Client: Which surface of the target does this nanobody cover? The target is a putative XRE-family transcriptional regulator from Ancylobacter, possibly just one domain.

Target sequence: MPIPGFLCQAARTLLNVSQAWLWHQAAVSKKTINDFENGFLEPSDEIIGRIRRALEAGGAQFVFGEDVLGVVVYRSNEEESLSSRSAKRRTR

Starting nanobody: EVQLQASGGGLVQAGGSLRLSCAASRSIVSKYAMGWYRQAPGKQRELVASITPDGSTGYPDSVKGRFAISRDNAENTVYLQMNSLKPEDTAVYYCGTYRSPHEEFWGQGTQVTVSS

Structure prediction before any mutation:
Amino acid sequence: MPIPGFLCQAARTLLNVSQAWLWHQAAVSKKTINDFENGFLEPSDEIIGRIRRALEAGGAQFVFGEDVLGVVVYRSNEEESLSSRSAKRRTR
Amino acid sequence: EVQLQASGGGLVQAGGSLRLSCAASRSIVSKYAMGWYRQAPGKQRELVASITPDGSTGYPDSVKGRFAISRDNAENTVYLQMNSLKPEDTAVYYCGTYRSPHEEFWGQGTQVTVSS
């Protein structure tokens, strides 16, 4: 299911990553990502798919239901980020 | 540890071509999305090409149609073919990657200078 641009933006916020990171990971230009997130452009389903897969590989999980529209992050990525910020990435 | 080294820069006249190389750890080029970045004096670093593990590529409008990213997984090397070069392409070019959303690695850069 294609994600809307505002969920792309929400996912990036939860992952604490920039549009530049997403551009790098999805091979979708920053301008395209920015226009998508701000509602100026609806890219092709292929492009939205690349963006979604990059966000999912980064730890996002999208939730679609009749009464639910959202995104969460896997606790292991969030927990690792929180616990390792002051300790650096000694074990990775 | 991830190690990246960009090379192949130099001085070229406008309209010319140049091919950059980025040598990396063997498993990294096939495993992570790889990117080419540039930074000119007084400007912010920008991504000018990206290639995903499955081979999808992307470029900003400023270089689309002129730059091509490729890789050789056996040589653990990423390339940037730059054609129709313009003076505004003058910058230090870097290769980089992310092992995770918060773990980034950058190579040493190589200077590209395009004379008018």

Consultant: It covers a mostly helical patch from target W21 to A27, flanked by L15, N16 and R50. Binder A33, Y37, L47, S50 and Y98 gather around target H24. Numbering is sequential along each chain, not by an antibody scheme. All the structures and binding outcomes here are computer predictions, not measurements.

Client: The best design so far is the template for each trial. The first makes Y98S and P101L in CDR3, where the tyrosine rests on target W21 and H24, and the proline on target W21 and G58. What happens?

Consultant: The modelled interface deteriorates sharply. Serine only grazes target W21 and Q25, while leucine lies against L15 and W21. The binder shifts, and its H102 loses target L15 and N16. Removing the aromatic ring may be costly, but the proline goes too.

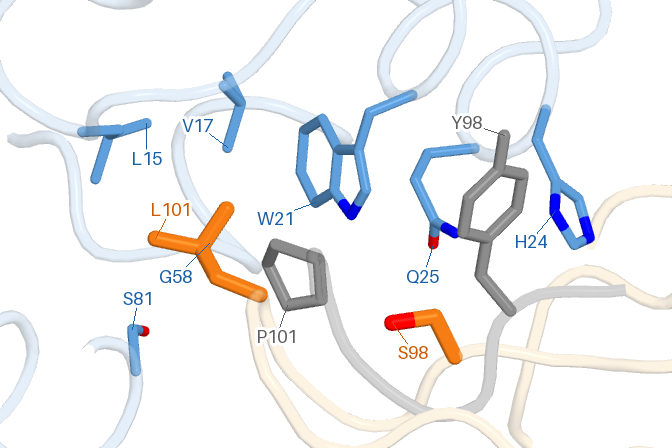
Binder Y98S and P101L near target L15, W21 and H24, with old side chains gray, new ones orange and target residues blue. Throughout, dashed lines are the polar contacts of just the one model drawn; the text goes by what most predictions agree on, which may be fewer bonds.

Client: What about G35S in CDR1 and E103T in CDR3? The glycine brushes target H24, and the glutamate has no steady contact.

Consultant: The pair is predicted to impair binding severely, leaving no reliable pose. There may be little room for a side chain beside target H24, though either substitution could be responsible.

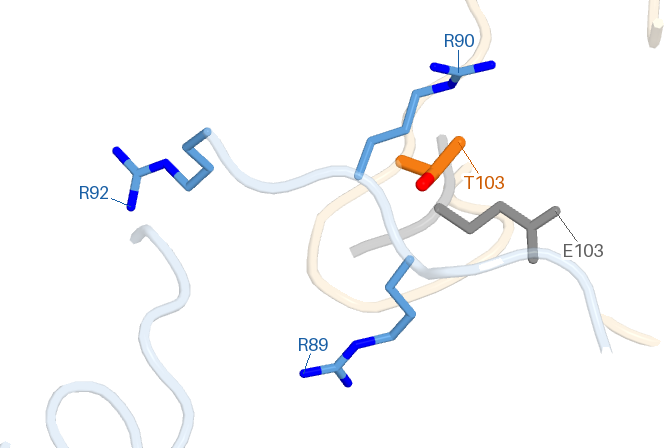
Binder E103T with target R89, R90 and R92.

Client: Next come V29I and A33P in CDR1, with G96N in CDR3. V29 has no lasting contact, G96 skims target H24, and A33 sits against H24 and Q25, hydrogen bonding to H24 through its backbone.

Consultant: These are predicted to be very harmful. Proline keeps the packing but, lacking an amide hydrogen, loses the bond. Binder N96 and the G35 backbone gain bonds to target H24, while binder Y37 loses its own. The original arrangement around the histidine seems hard to replace.

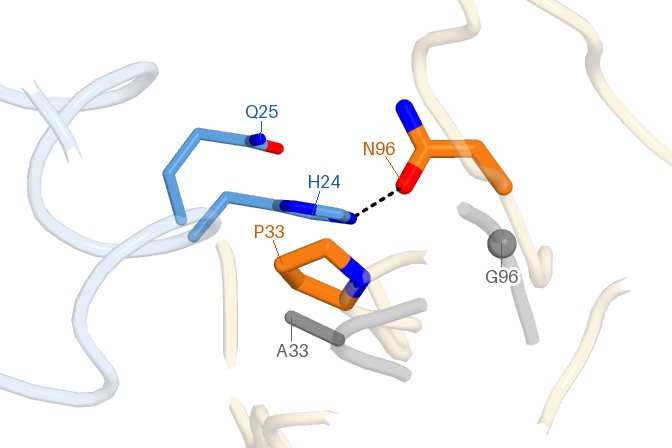
Binder A33P and G96N with target H24 and Q25.

Client: And G35Y, S50G and E103N? Besides the two positions already described, this involves S50 in CDR2, which nestles against target W23, H24 and A27 and hydrogen bonds to the H24 backbone.

Consultant: They are predicted to destabilize the complex greatly, and its placement becomes uncertain. Glycine removes the bonding hydroxyl, and tyrosine may crowd target H24.

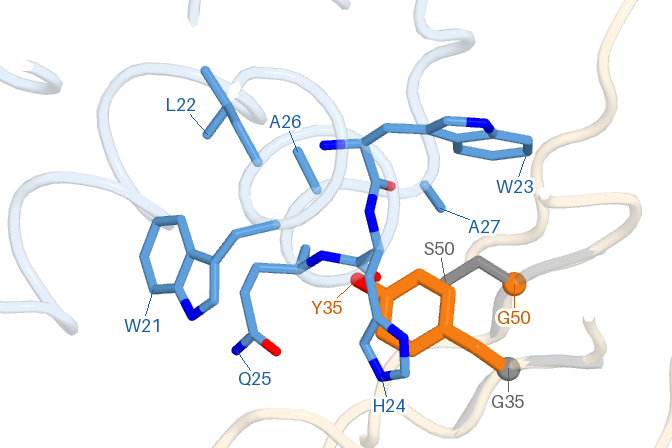
Binder S50G and G35Y, overlaid on the earlier pose, with target W23, H24 and A27.

Client: Suppose G35P, next to target H24, is paired with G58Q. That CDR2 glycine lightly touches target W23 and A27.

Consultant: Predicted binding suffers badly, with no dependable pose to inspect. Both glycines may mark tight spaces, and proline could also distort the binder's strand.

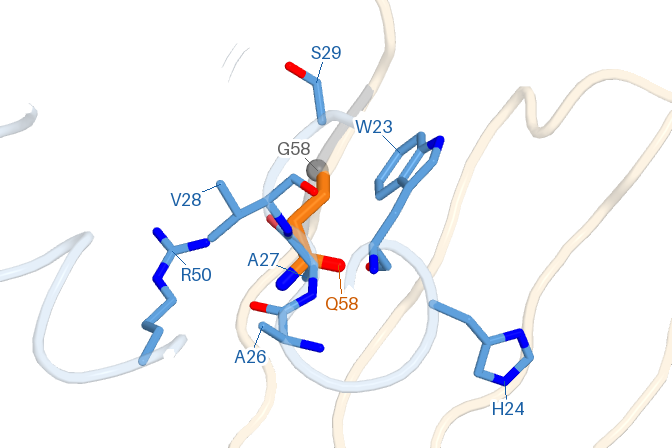
Binder G58Q, overlaid on the earlier pose, with target W23, A27 and R50.

Client: How do S50E and P101H fare? The serine bonds to the target's H24 backbone, and the proline meets target W21 and G58.

Consultant: Again the modelled interface deteriorates drastically, and no clear pose emerges. A long, charged glutamate plausibly fits poorly in the serine's snug site, although the histidine may contribute.

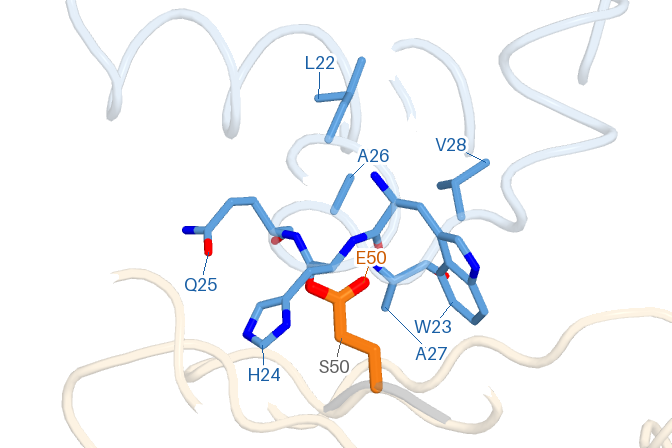
Binder S50E, overlaid on the earlier pose, with target W23, H24 and A27.

Client: Then there is G58L, with R99N and E103W in CDR3. Of the old residues, only the glycine reaches the target consistently, grazing W23 and A27.

Consultant: A severe impairment of binding is predicted, without a trustworthy pose. Leucine might need more space than that surface allows, but the CDR3 substitutions cloud the picture.

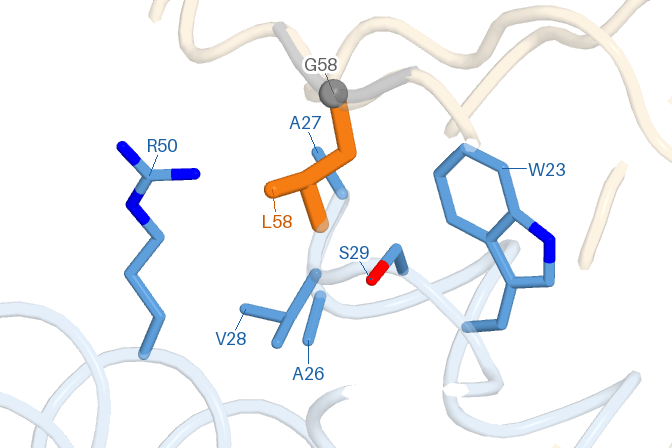
Binder G58L, overlaid on the earlier pose, with target W23, A27 and R50.

Client: What if G58L comes with H102Y instead? That CDR3 histidine hydrogen bonds to the backbone of target L15 and touches N16 and S81.

Consultant: This too is predicted to be highly harmful, and the binder finds no settled position. Three variants enlarging binder G58 now share that result, which suggests crowding, though none isolates it.

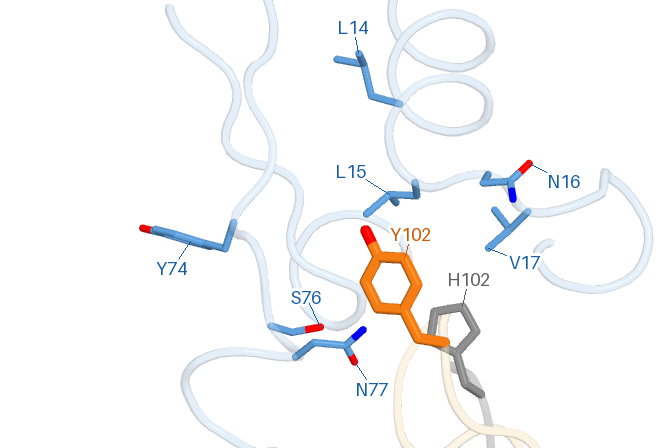
Binder H102Y with target L15, N16 and V17.

Client: Take S56W in CDR2, with R99I and S100G in CDR3. S56 lies against target R50, S100 just reaches W21, and R99 has no stable partner.

Consultant: The modelled interface improves, and this becomes the template. Tryptophan spans target E46 and R50, while the CDR3 positions gain no contacts. A broad ring suits those long charged side chains and can stack on arginine, so it is the likeliest contributor, though all three substitutions are carried forward together.

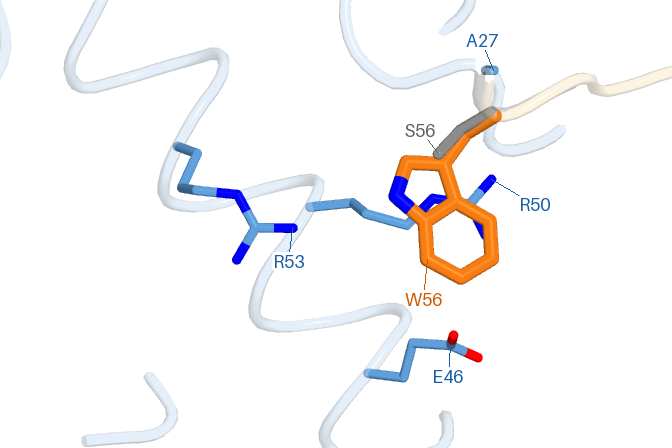
Binder S56W with target E46, R50 and R53.

Client: What do Y98M and F105G do in CDR3? In this template, Y98 contacts target W21, H24 and Q25, and F105 makes no regular contact.

Consultant: They are predicted to destabilize the complex substantially. Methionine still meets target W21 and H24 and adds a backbone hydrogen bond to Q25, so the contacts explain little. A flexible chain may be a poor stand-in for a flat ring, or losing phenylalanine may unsettle the loop.

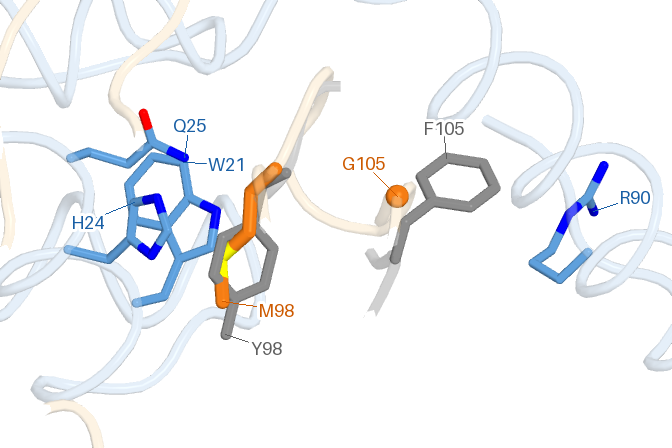
Binder Y98M and F105G with target W21, H24, Q25 and R90.

Client: Now S50T and G96S. The serine sits among target W23, H24 and A27 with its hydrogen bond, and the glycine is at the edge of H24.

Consultant: This pair is predicted to be helpful, and both enter the template. Threonine keeps the same neighbors and the bond to the target's H24 backbone, while S96 remains peripheral. The extra methyl may fill the site better without sacrificing the hydroxyl, but the contacts do not reveal the source of the gain.

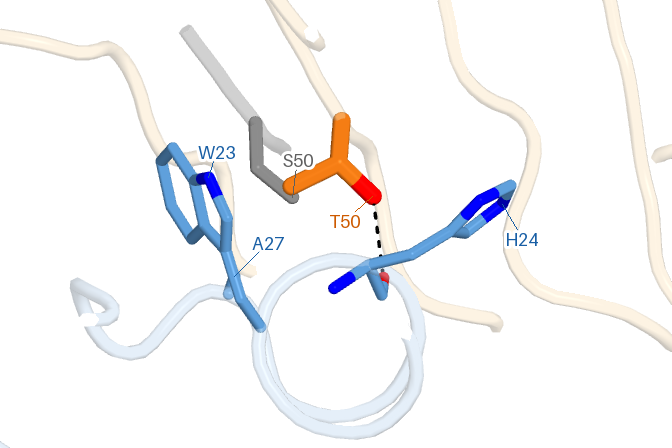
Binder S50T with target W23, H24 and A27.

Client: How about T50I and D54F in CDR2? T50 holds that bond to target H24, and D54 now forms a salt bridge with target R53.

Consultant: Together they are predicted to impair binding heavily, and no convincing pose remains. Isoleucine is branched like threonine but has no hydroxyl, and phenylalanine has no charge. Either missing polar interaction could matter.

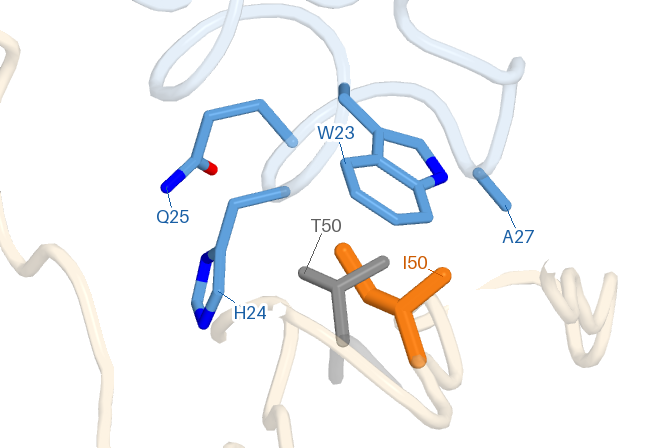
Binder T50I with target W23, H24 and A27.

Client: And A33Q with T57W? The alanine fits against target H24 and Q25 and bonds to H24, while T57 in CDR2 only brushes target A27.

Consultant: The predicted complex is strongly destabilized, its pose unresolved. Glutamine could in principle keep the backbone bond, so added bulk at one or both positions is the more natural suspect.

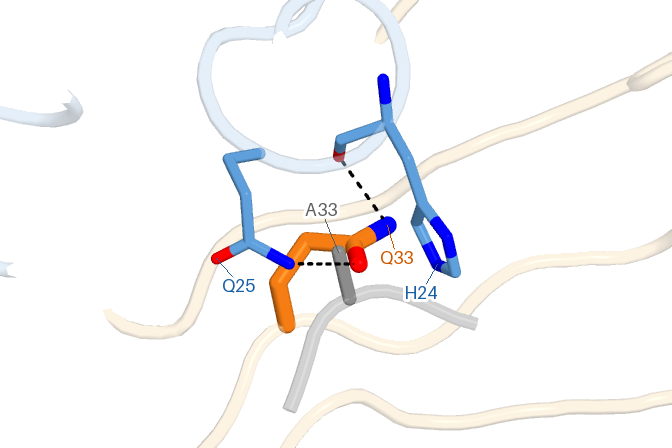
Binder A33Q with target H24 and Q25.

Client: What follows from D54H and T57Y, replacing the salt bridge partner of target R53 and the threonine near target A27?

Consultant: The modelled interface deteriorates, plainly but less drastically. Histidine rests on target R53 without a salt bridge, tyrosine hardly engages A27, and binder W56 loses target E46. The arginine probably prefers an acidic partner.

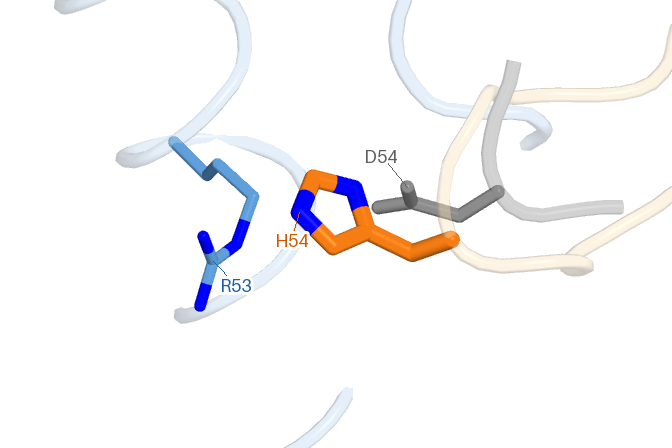
Binder D54H with target R53.

Client: Consider W56Y and H102Q. The tryptophan covers target E46 and R50, and the histidine bonds to the target's L15 backbone and touches N16.

Consultant: They are predicted to be harmless, with no real gain, so the template stays. Tyrosine covers the same two residues and hydrogen bonds to target E46. Glutamine bonds to the backbone of both L15 and N16. Each appears to preserve its predecessor's role.

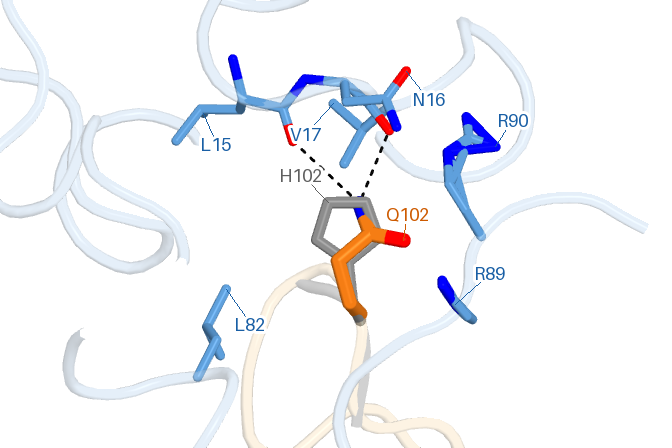
Binder H102Q, with the old binder overlaid on the new pose, near target L15, N16 and V17.

Client: What about G35D, T50D and T57I? The old residues respectively skim target H24, bond to its backbone and graze target A27.

Consultant: The prediction is a major loss of binding, with no credible pose. Two carboxylates in the close quarters around target H24 would probably be costly to bury, and a charged aspartate cannot donate a hydrogen bond as threonine does.

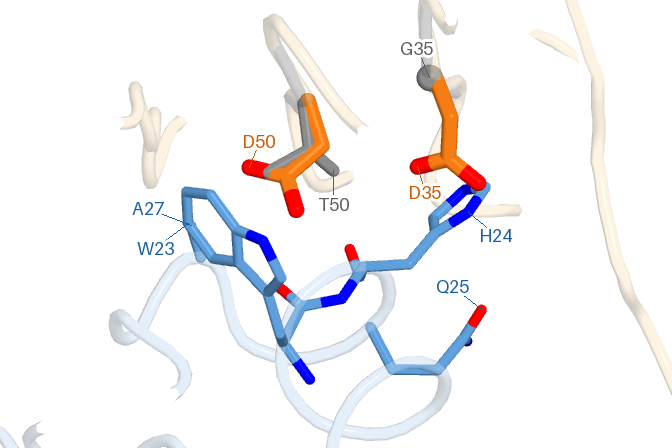
Binder T50D and G35D, overlaid on the earlier pose, with target W23, H24 and A27.

Client: Within CDR2, what of T52D, W56F and Y59M? T52 leans on target A26, W56 on E46 and R50, and Y59 scarcely reaches W23.

Consultant: These are predicted to be very harmful. Aspartate only skims target Q25 and A26, phenylalanine keeps R50 but loses E46, and methionine stays marginal at W23. Charge may not suit the alanine surface, and phenylalanine lacks the polar group that tryptophan and tyrosine can offer near E46.

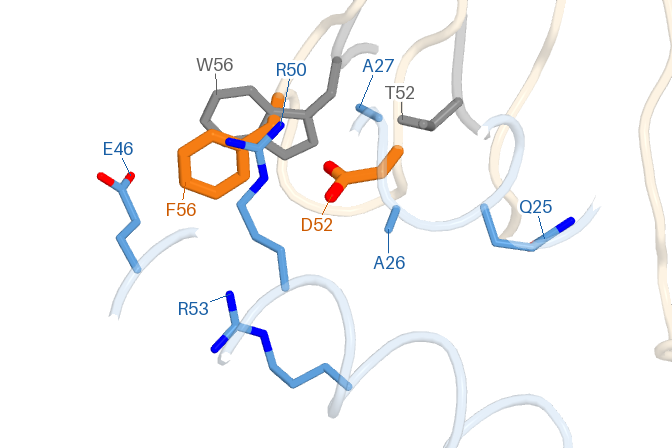
Binder W56F and T52D with target A26, E46 and R50.

Client: And Y59W with S96A? The tyrosine is on the fringe of target W23, and the serine on that of H24.

Consultant: The modelled interface is essentially unchanged, so neither is adopted. Both contacts stay faint, and binder Y98 picks up target Q25. The serine hydroxyl at 96 seems dispensable.

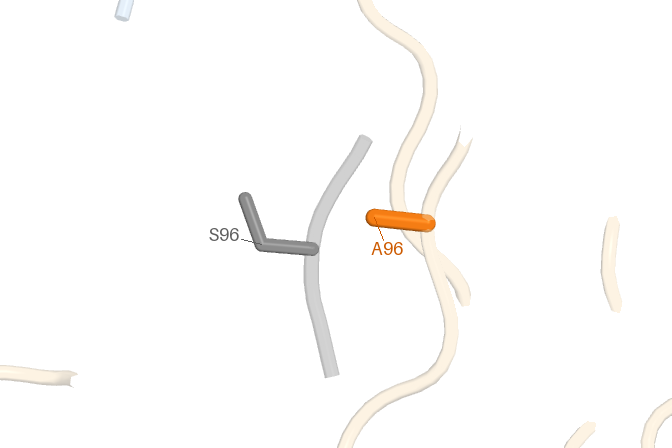
Binder S96A, with no target residue close enough to be drawn.

Client: Which design comes out best overall?

Consultant: The template carrying S50T, S56W, G96S, R99I and S100G. It has a confidently modelled interface and is predicted to bind far better than the starting nanobody.

Final sequence: EVQLQASGGGLVQAGGSLRLSCAASRSIVSKYAMGWYRQAPGKQRELVATITPDGWTGYPDSVKGRFAISRDNAENTVYLQMNSLKPEDTAVYYCSTYIGPHEEFWGQGTQVTVSS

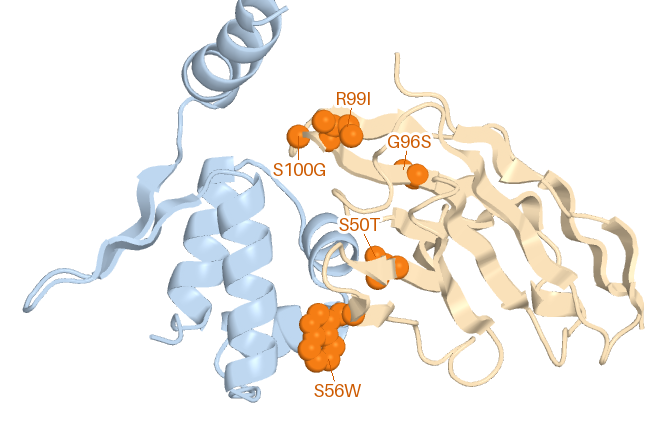
The whole final complex, with the target pale blue, the binder pale orange and side chains that differ from the start as orange spheres.

Client: So what does this target want from a binder?

Consultant: The predictions favor a close fit around target W23 and H24. That means a small hydroxyl side chain at binder 50, threonine in the best design, and alanine at 33 with its backbone bond, supported by framework Y37, L47 and P60. Target W21 is best served by binder Y98 and P101, and the L15 backbone by a hydrogen-bonding histidine or glutamine at 102.

Across CDR2, they favor threonine at 52 against target A26, aspartate at 54 opposite R53, and tryptophan or tyrosine at 56 over E46 and R50. Binder 96 accepts serine or alanine, and 59 either tyrosine or tryptophan.

They disfavor replacing binder G35 or G58, putting charge at 50 or removing its hydroxyl, enlarging 33 or 57, and losing the ring at 98. Variants replacing binder E103 also fare poorly, but each alters one of those glycines too. Since every trial combines substitutions, these preferences remain inferences.